Researcher: A tryptophan stands among lysines and arginines at this site on a bacterial DUF559 domain-containing protein. The target sequence is: MKKLKKYKCENCDRPINHQGKCLKCNSIVKHEREYFINHLLSKILNIEAIDHKKIQIEIKDILTKAGYYVEIEKKIKAKRSGKIDLFAERNNFSIGIEIDHSVMRWKSIDKLNTLKANLSIYILKSRNINIKRTKSRLNLIKTKTILIYLSNKHIRKINL

The starting design, an 82-residue minibinder, is: SKEEALAVFRAASGNDPAKAAEMYEALQNGDYKKLKPLADYYQGEDDNPPSDEERQDTLEMYADYLGMDEASVRDMIKEAAQ

In silico complex, binder last:
């Protein structure tokens, strides 16, 4: 007697016996995330631009050269309608990117939580980061996220 | 949802789960005076206050996460600040 599989892989719809991703899709996501962290994150950290649009274009250039499909200002349906600053995808691995000035805005967090990319990148570009208010909002982030303090060249990993 | 409300209360209470739980109970009981941390977080610190834009962002967060309209949130904040 065979048990019917109760779930489908959230990434490829393969029948599985648990919630989440099948073994193959989990392996792909893990390898793509490691590639990003080991090879692309430092290139993003080296961005010296201060202007929001220039930062977007430099990130698009970095990811496009690495073989990602990249979309700037992708429309999404969050709690308050909006556009995510960048969306990138390669090998069934998705990245959502939001860029804010000195604090994490709730609308940006909501957009990342709504998109549910395999990796979220949150960039704070200001030299004058409000650390206290940034820390107070970390619990609102539901996705696997790298928070980048761009001017300090420092990162924080959230849900990783 | 309860999870969303607790997340808001944690953000406003310095990430204190026990304080957030008390605030959730207070919200359920309509005891807005016990929600002073929401008013304090909305208003911000004297030496580094939020901008008007950031306050509006916080108001919208309260509305959407607590399931309230913005006018009701403003009334709640006013009562909590007393």
């Amino acid at each position: 007697m065979k048990k019917l599989k109760k779930y489908k892989c959230e990434n490829c719809d393969r029948p599985i016996n648990h919630q989440g991703k099948c073994l193959k899709c989990n392996s792909i996501v893990k390898h793509e995330r490691e590639y990003f962290i080991n090879h692309l994150l430092s290139k993003i950290l080296n961005i010296e631009a201060i202007d929001h649009k220039k930062i977007q274009i430099e990130i698009k250039d970095i990811l496009t050269k690495a073989g990602y499909y990249v979309e700037i200002e992708k429309k999404i349906k969050a709690k308050r309608s909006g556009k995510i600053d960048l969306f990138a995808e390669r090998n069934n691995f998705s990245i959502g990117i939001e860029i804010d000035h000195s604090v994490m805005r709730w609308k940006s967090i909501d957009k990342l939580n709504t998109l549910k990319a395999n990796l979220s990148i949150y960039i704070l570009k200001s030299r004058n980061i409000n650390i206290k208010r940034t820390k107070s909002r970390l619990n609102l982030i539901k996705t696997k996220t790298i928070l980048i303090y761009l001017s300090n060249k420092h990162i924080r990993k959230i849900n990783l | 949802s309860k999870e969303e409300a607790l997340a808001v209360f944690r953000a406003a209470s310095g990430n204190d789960p026990a304080k957030a739980a008390e605030m959730y109970e207070a919200l359920q009981n309509g005891d807005y005076k016990k929600l002073k941390p929401l008013a304090d977080y909305y208003q911000g610190e004297d030496d580094n206050p939020p901008s008007d834009e950031e306050r509006q962002d916080t108001l919208e967060m309260y509305a959407d996460y607590l399931g309230m309209d913005e006018a009701s949130v403003r009334d709640m904040i006013k009562e909590a600040a007393q």

How do they meet?

Modeller: Mostly through the binder's fourth helix, which lies against target Trp106 and pairs its acidic side chains with the surrounding positive charges. All structures and binding effects here are computed, so they may be mistaken.

Researcher: What happens on changing glutamate 4 to phenylalanine and aspartate 64 to proline?

Modeller: The calculation disfavors this variant and cannot place it reliably. Binder Glu4 originally forms a salt bridge with target Lys79, while Asp64 pairs with target Arg80 and rests against Lys79 and Trp106. Both charges disappear, and proline probably disrupts the helix.

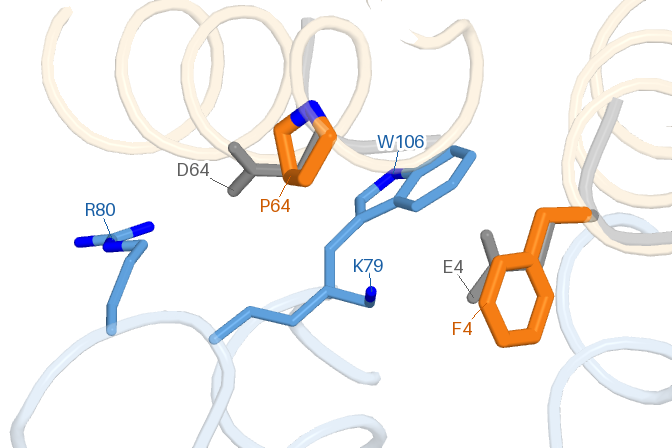
Aspartate 64 to proline and glutamate 4 to phenylalanine near target Lys79, Arg80 and Trp106, with old side chains gray, new ones orange and target residues blue. The close-ups each come from a single predicted structure, whose polar contacts are dashed; some don't hold up in repeat predictions, and the text doesn't count them.

Researcher: And aspartate 57 to valine with threonine 58 to leucine?

Modeller: Computed binding goes down sharply, with no dependable pose. Binder Asp57 hydrogen-bonds to the target backbone at Trp106 and Lys107 and pairs with Arg137, which Thr58 also hydrogen-bonds. Hydrocarbon side chains can make none of these bonds.

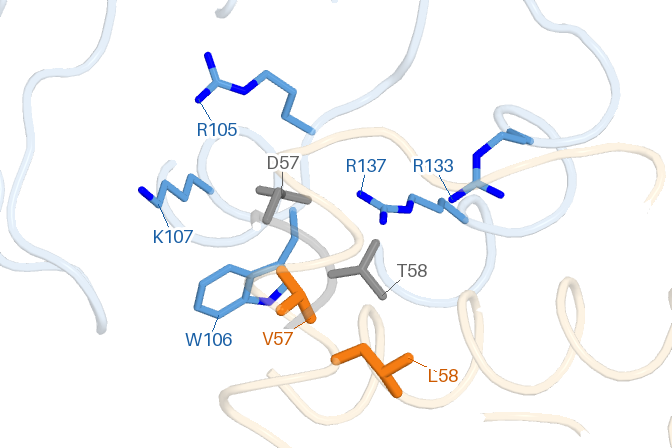
Aspartate 57 to valine and threonine 58 to leucine, overlaid on the earlier pose near target Trp106 and Arg137.

Researcher: What about glutamate 60 to aspartate and tyrosine 65 to glutamate?

Modeller: That is predicted to be very damaging, and the placement is uncertain. Binder Glu60 reaches target Arg80 and Lys107, which may be harder for a shorter acid. Tyr65 covers target Lys79, Trp106 and Leu140, a largely nonpolar surface that probably suits a ring better than a carboxylate.

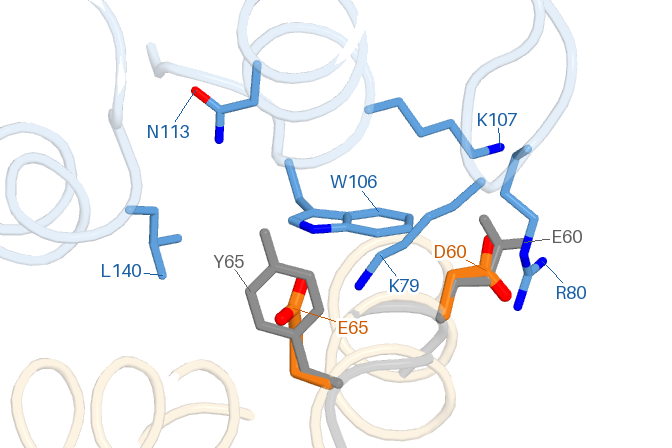
Glutamate 60 to aspartate and tyrosine 65 to glutamate, overlaid on the earlier pose near target Arg80 and Trp106.

Researcher: Arginine 10 to glutamate, together with tyrosine 41 to valine?

Modeller: The predicted effect is strongly negative, and no convincing complex emerges. Binder Arg10 only grazes target Asn139, but Tyr41, in the third helix, hydrogen-bonds to target Ser136 and Arg137. Valine lacks both the reach and the hydroxyl, making it the likelier cause.

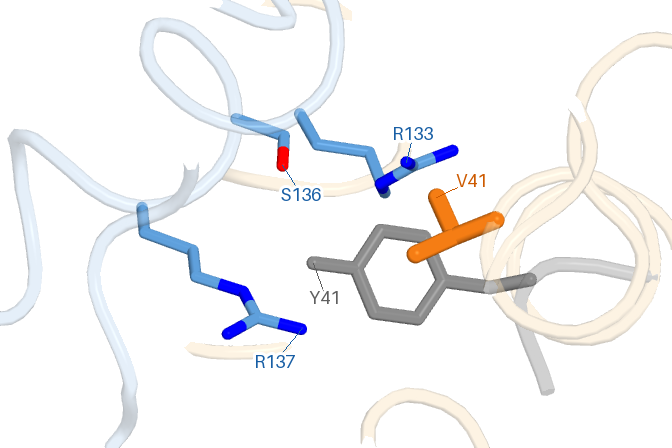
Tyrosine 41 to valine beside target Arg133, Ser136 and Arg137.

Researcher: How does aspartate 64 to glutamate fare with tyrosine 65 to alanine?

Modeller: It is expected to be a weaker binder. Glu64 still lies against target Lys79 and Trp106, moving its salt bridge from Arg80 to Lys79. Ala65 makes no lasting contact, and binder Asp57 loses a hydrogen bond to the target backbone. Removing the ring from Trp106 plausibly explains much of the decline.

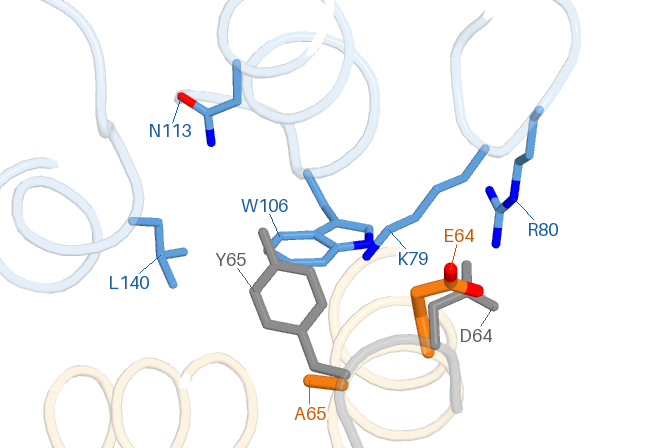
Aspartate 64 to glutamate and tyrosine 65 to alanine near target Lys79, Arg80 and Trp106.

Researcher: And glutamate 53 to lysine with glutamate 70 to arginine?

Modeller: The calculation strongly disfavors them and finds no trustworthy arrangement. Binder Glu53 pairs with target Arg105, and Glu70, in the fifth helix, with target Arg80. Reversing both charges presumably turns attraction into repulsion.

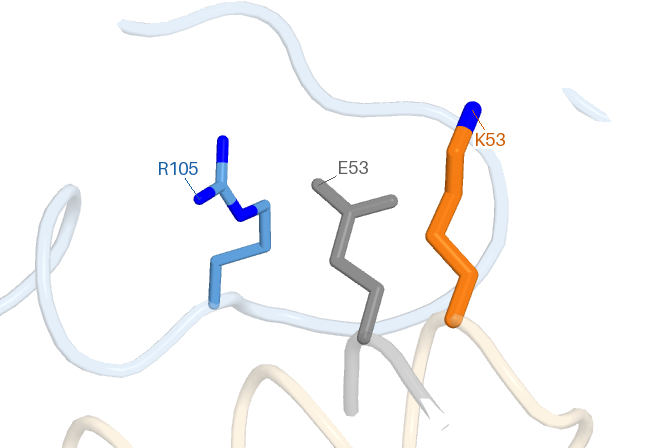
Glutamate 53 to lysine beside target Arg105.

Researcher: What of glutamate 4 to serine, alanine 11 to methionine and aspartate 64 to asparagine?

Modeller: Computed binding goes up substantially, making this the best design so far. In the first helix, Ala11 hardly reaches the target, whereas Met11 settles against its Ser136 and Arg137. Ser4 and Asn64 give up their salt bridges, though Asn64 stays on target Trp106, which binder Glu60 now hydrogen-bonds. Methionine may fill spare room, and a neutral neighbor may suit the tryptophan, but their shares cannot be separated.

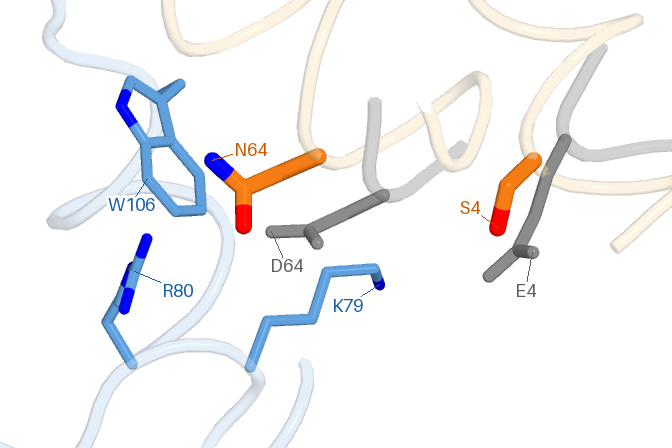
Aspartate 64 to asparagine and glutamate 4 to serine near target Lys79, Arg80 and Trp106.

Researcher: From there, tyrosine 41 to aspartate and methionine 61 to isoleucine?

Modeller: A much weaker binder is expected, with no reliable pose. Binder Tyr41 here leans on target Arg133 as well as bonding to Ser136 and Arg137, a span aspartate probably cannot cover despite its complementary charge. Met61 lies against target Trp106, where stiffer, branched isoleucine may fit poorly.

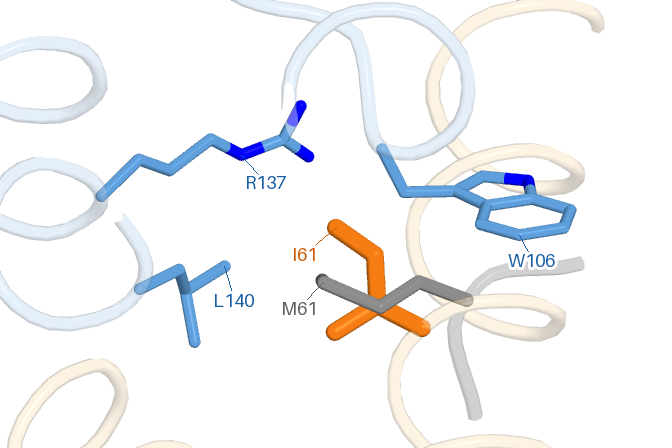
Methionine 61 to isoleucine near target Trp106, Arg137 and Leu140.

Researcher: What about arginine 10 to tyrosine and asparagine 64 to isoleucine?

Modeller: This pair is predicted to be advantageous and is carried forward. Tyr10 rests on target Asn139, which arginine only brushed. Ile64 extends the contact from target Trp106 alone to Lys79 and Arg80, and binder Tyr65 regains Lys79. Lysine and arginine have long hydrocarbon stems, which could give isoleucine a suitable surface beside the tryptophan.

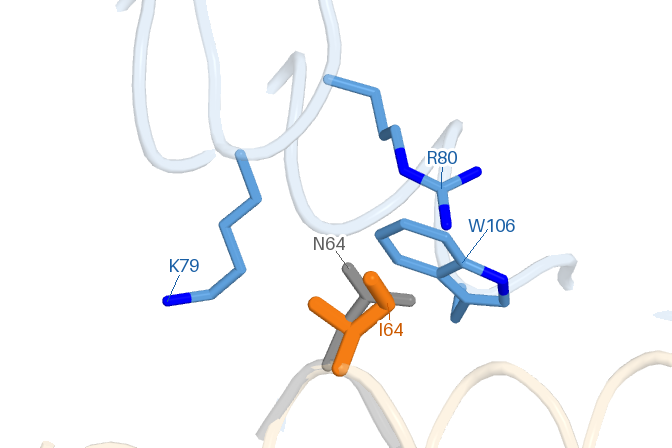
Asparagine 64 to isoleucine among target Lys79, Arg80 and Trp106.

Researcher: Then valine 8 to isoleucine, asparagine 15 to aspartate and proline 50 to methionine?

Modeller: The predicted effect is negative. Each keeps its target contact: position 8 skims Leu140, while loop positions 15 and 50 respectively hydrogen-bond to Asn139 and lie on Arg133. Binder Ile64 loses target Arg80 and Met61 gains Arg137, but these shifts offer no clear explanation.

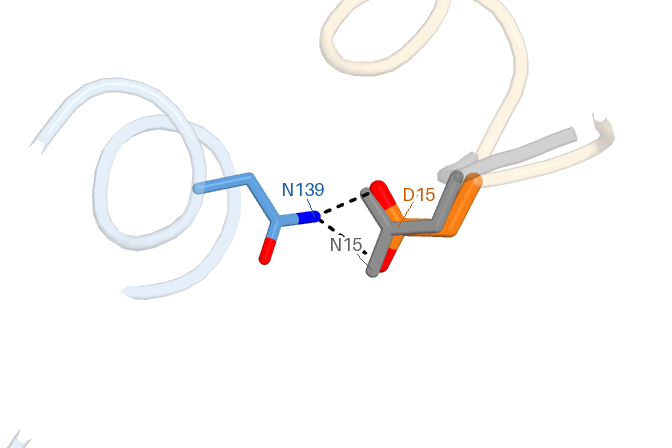
Asparagine 15 to aspartate beside target Asn139.

Researcher: And glutamate 45 to histidine, glutamate 54 to aspartate and aspartate 57 to histidine?

Modeller: Computed binding goes down steeply. Position 45 loses a faint contact with target Lys132. Asp54 pairs with target Arg133 and Arg137 but no longer lies along Arg133. His57 hydrogen-bonds to target Arg105, giving up aspartate's bonds to the Trp106 backbone and Arg137. That loss looks the most serious, although the variant does not isolate it.

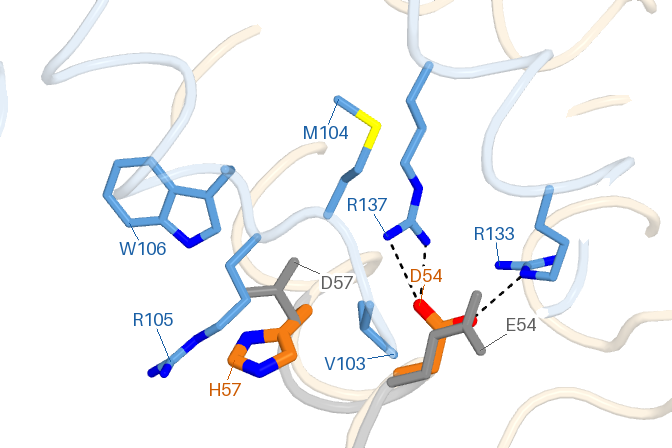
Glutamate 54 to aspartate and aspartate 57 to histidine near target Arg105, Trp106, Arg133 and Arg137.

Researcher: What about serine 4 to glutamate with serine 13 to threonine?

Modeller: They are predicted to be tolerated, with essentially no difference, so neither is kept. Glu4 trades serine's hydrogen bond to target Lys79 for a salt bridge, and position 13 has no persistent contact either way. Binder Tyr10 and Ile64 slip off target Asn139 and Arg80. The charge pair may add little because water competes for it.

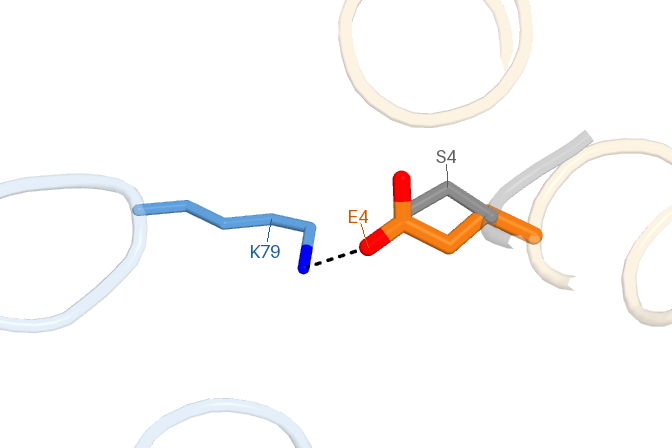
Serine 4 to glutamate beside target Lys79.

Researcher: Methionine 11 to glutamate, proline 50 to histidine and glutamate 60 to leucine?

Modeller: That combination is heavily disfavored by the calculation, leaving the pose unresolved. Binder Met11 by now touches target Ser136, Arg137 and Leu140, where a partly buried charge could be costly. The ring of Pro50 against target Arg133 also goes, and leucine cannot reproduce the hydrogen bond from Glu60 to target Trp106.

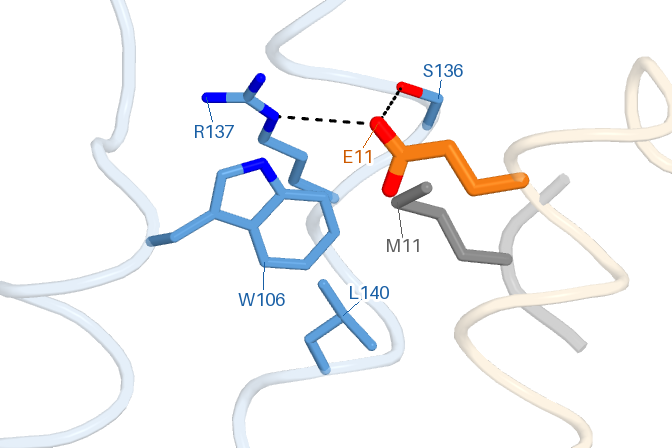
Methionine 11 to glutamate near target Ser136, Arg137 and Leu140.

Researcher: And tyrosine 10 to arginine with serine 13 to threonine?

Modeller: The predicted effect is positive, giving a new best design so far. Arg10 scarcely meets target Asn139 and Thr13 has no stable contact, so their own contacts do not explain it. Binder Asn15 now rests on Asn139 and Tyr41 on target Ser136, suggesting an indirect adjustment. Since the design improves with arginine restored, the earlier gain probably owes more to Ile64 than to Tyr10.

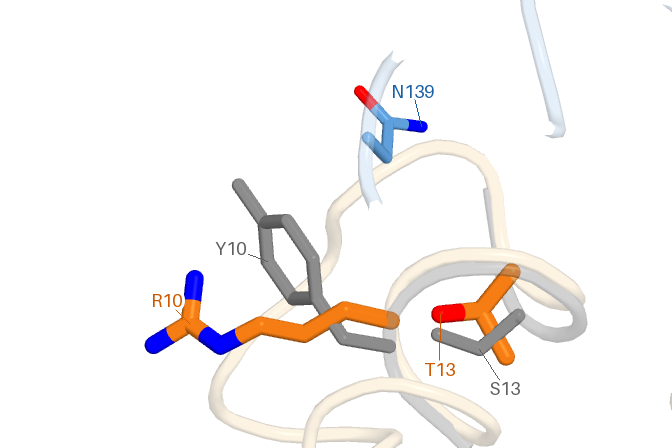
Tyrosine 10 to arginine and serine 13 to threonine, with target Asn139.

Researcher: What about aspartate 57 to proline and methionine 61 to tryptophan?

Modeller: They are predicted to be severely damaging, with no credible placement. Proline removes the bonds from binder Asp57 to the target's Trp106 backbone and Arg137, and may kink the helix. Tryptophan may be too bulky for the space Met61 occupies against Trp106.

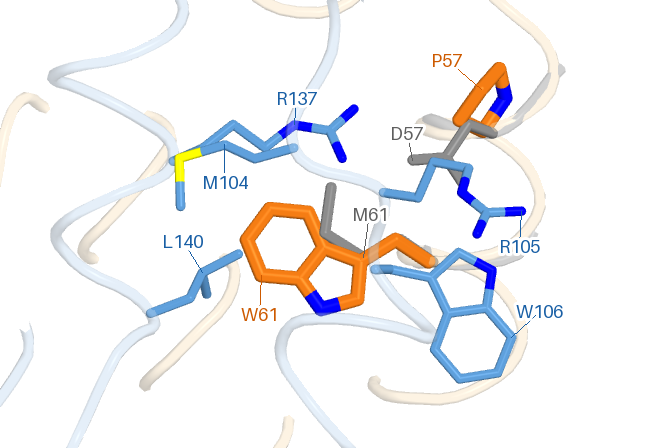
Aspartate 57 to proline and methionine 61 to tryptophan, overlaid on the earlier pose near target Trp106 and Arg137.

Researcher: Which design comes out best overall?

Modeller: The one that gains Ser4, Met11, Thr13 and Ile64. It has a confidently modelled interface and is expected to be a much stronger binder than the starting design. Its sequence is: SKESALAVFRMATGNDPAKAAEMYEALQNGDYKKLKPLADYYQGEDDNPPSDEERQDTLEMYAIYLGMDEASVRDMIKEAAQ

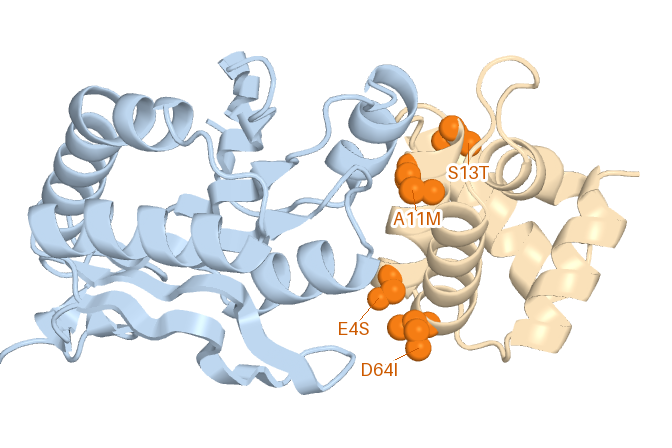
The final complex, with the target pale blue, the binder pale orange and side chains that differ from the start as orange spheres.

Researcher: So what does this target want from a binder?

Modeller: The predictions favor nonpolar cover for target Trp106 from binder Met61, Ile64 and Tyr65, with Glu60 supplying a hydrogen bond. Beside that, they favor a small acid at position 57, bonding to the Trp106 backbone and Arg137, supported by the hydroxyl of Thr58. Along the target helix from Arg133 to Leu140, they favor Glu54, a long nonpolar side chain at 11, and tyrosine's ring and hydroxyl at 41. Position 4 accepts serine or glutamate.

They disfavor prolines at 57 and 64, branching or extra bulk at 61, removal of either tyrosine, and positive charges facing the target's arginines, though all these lessons come from combined changes. Acids are no automatic gain on this positive surface: the predictions favor them where they make specific bonds, and favor uncharged side chains where the binder meets tryptophan, leucine and the stems of the basic residues.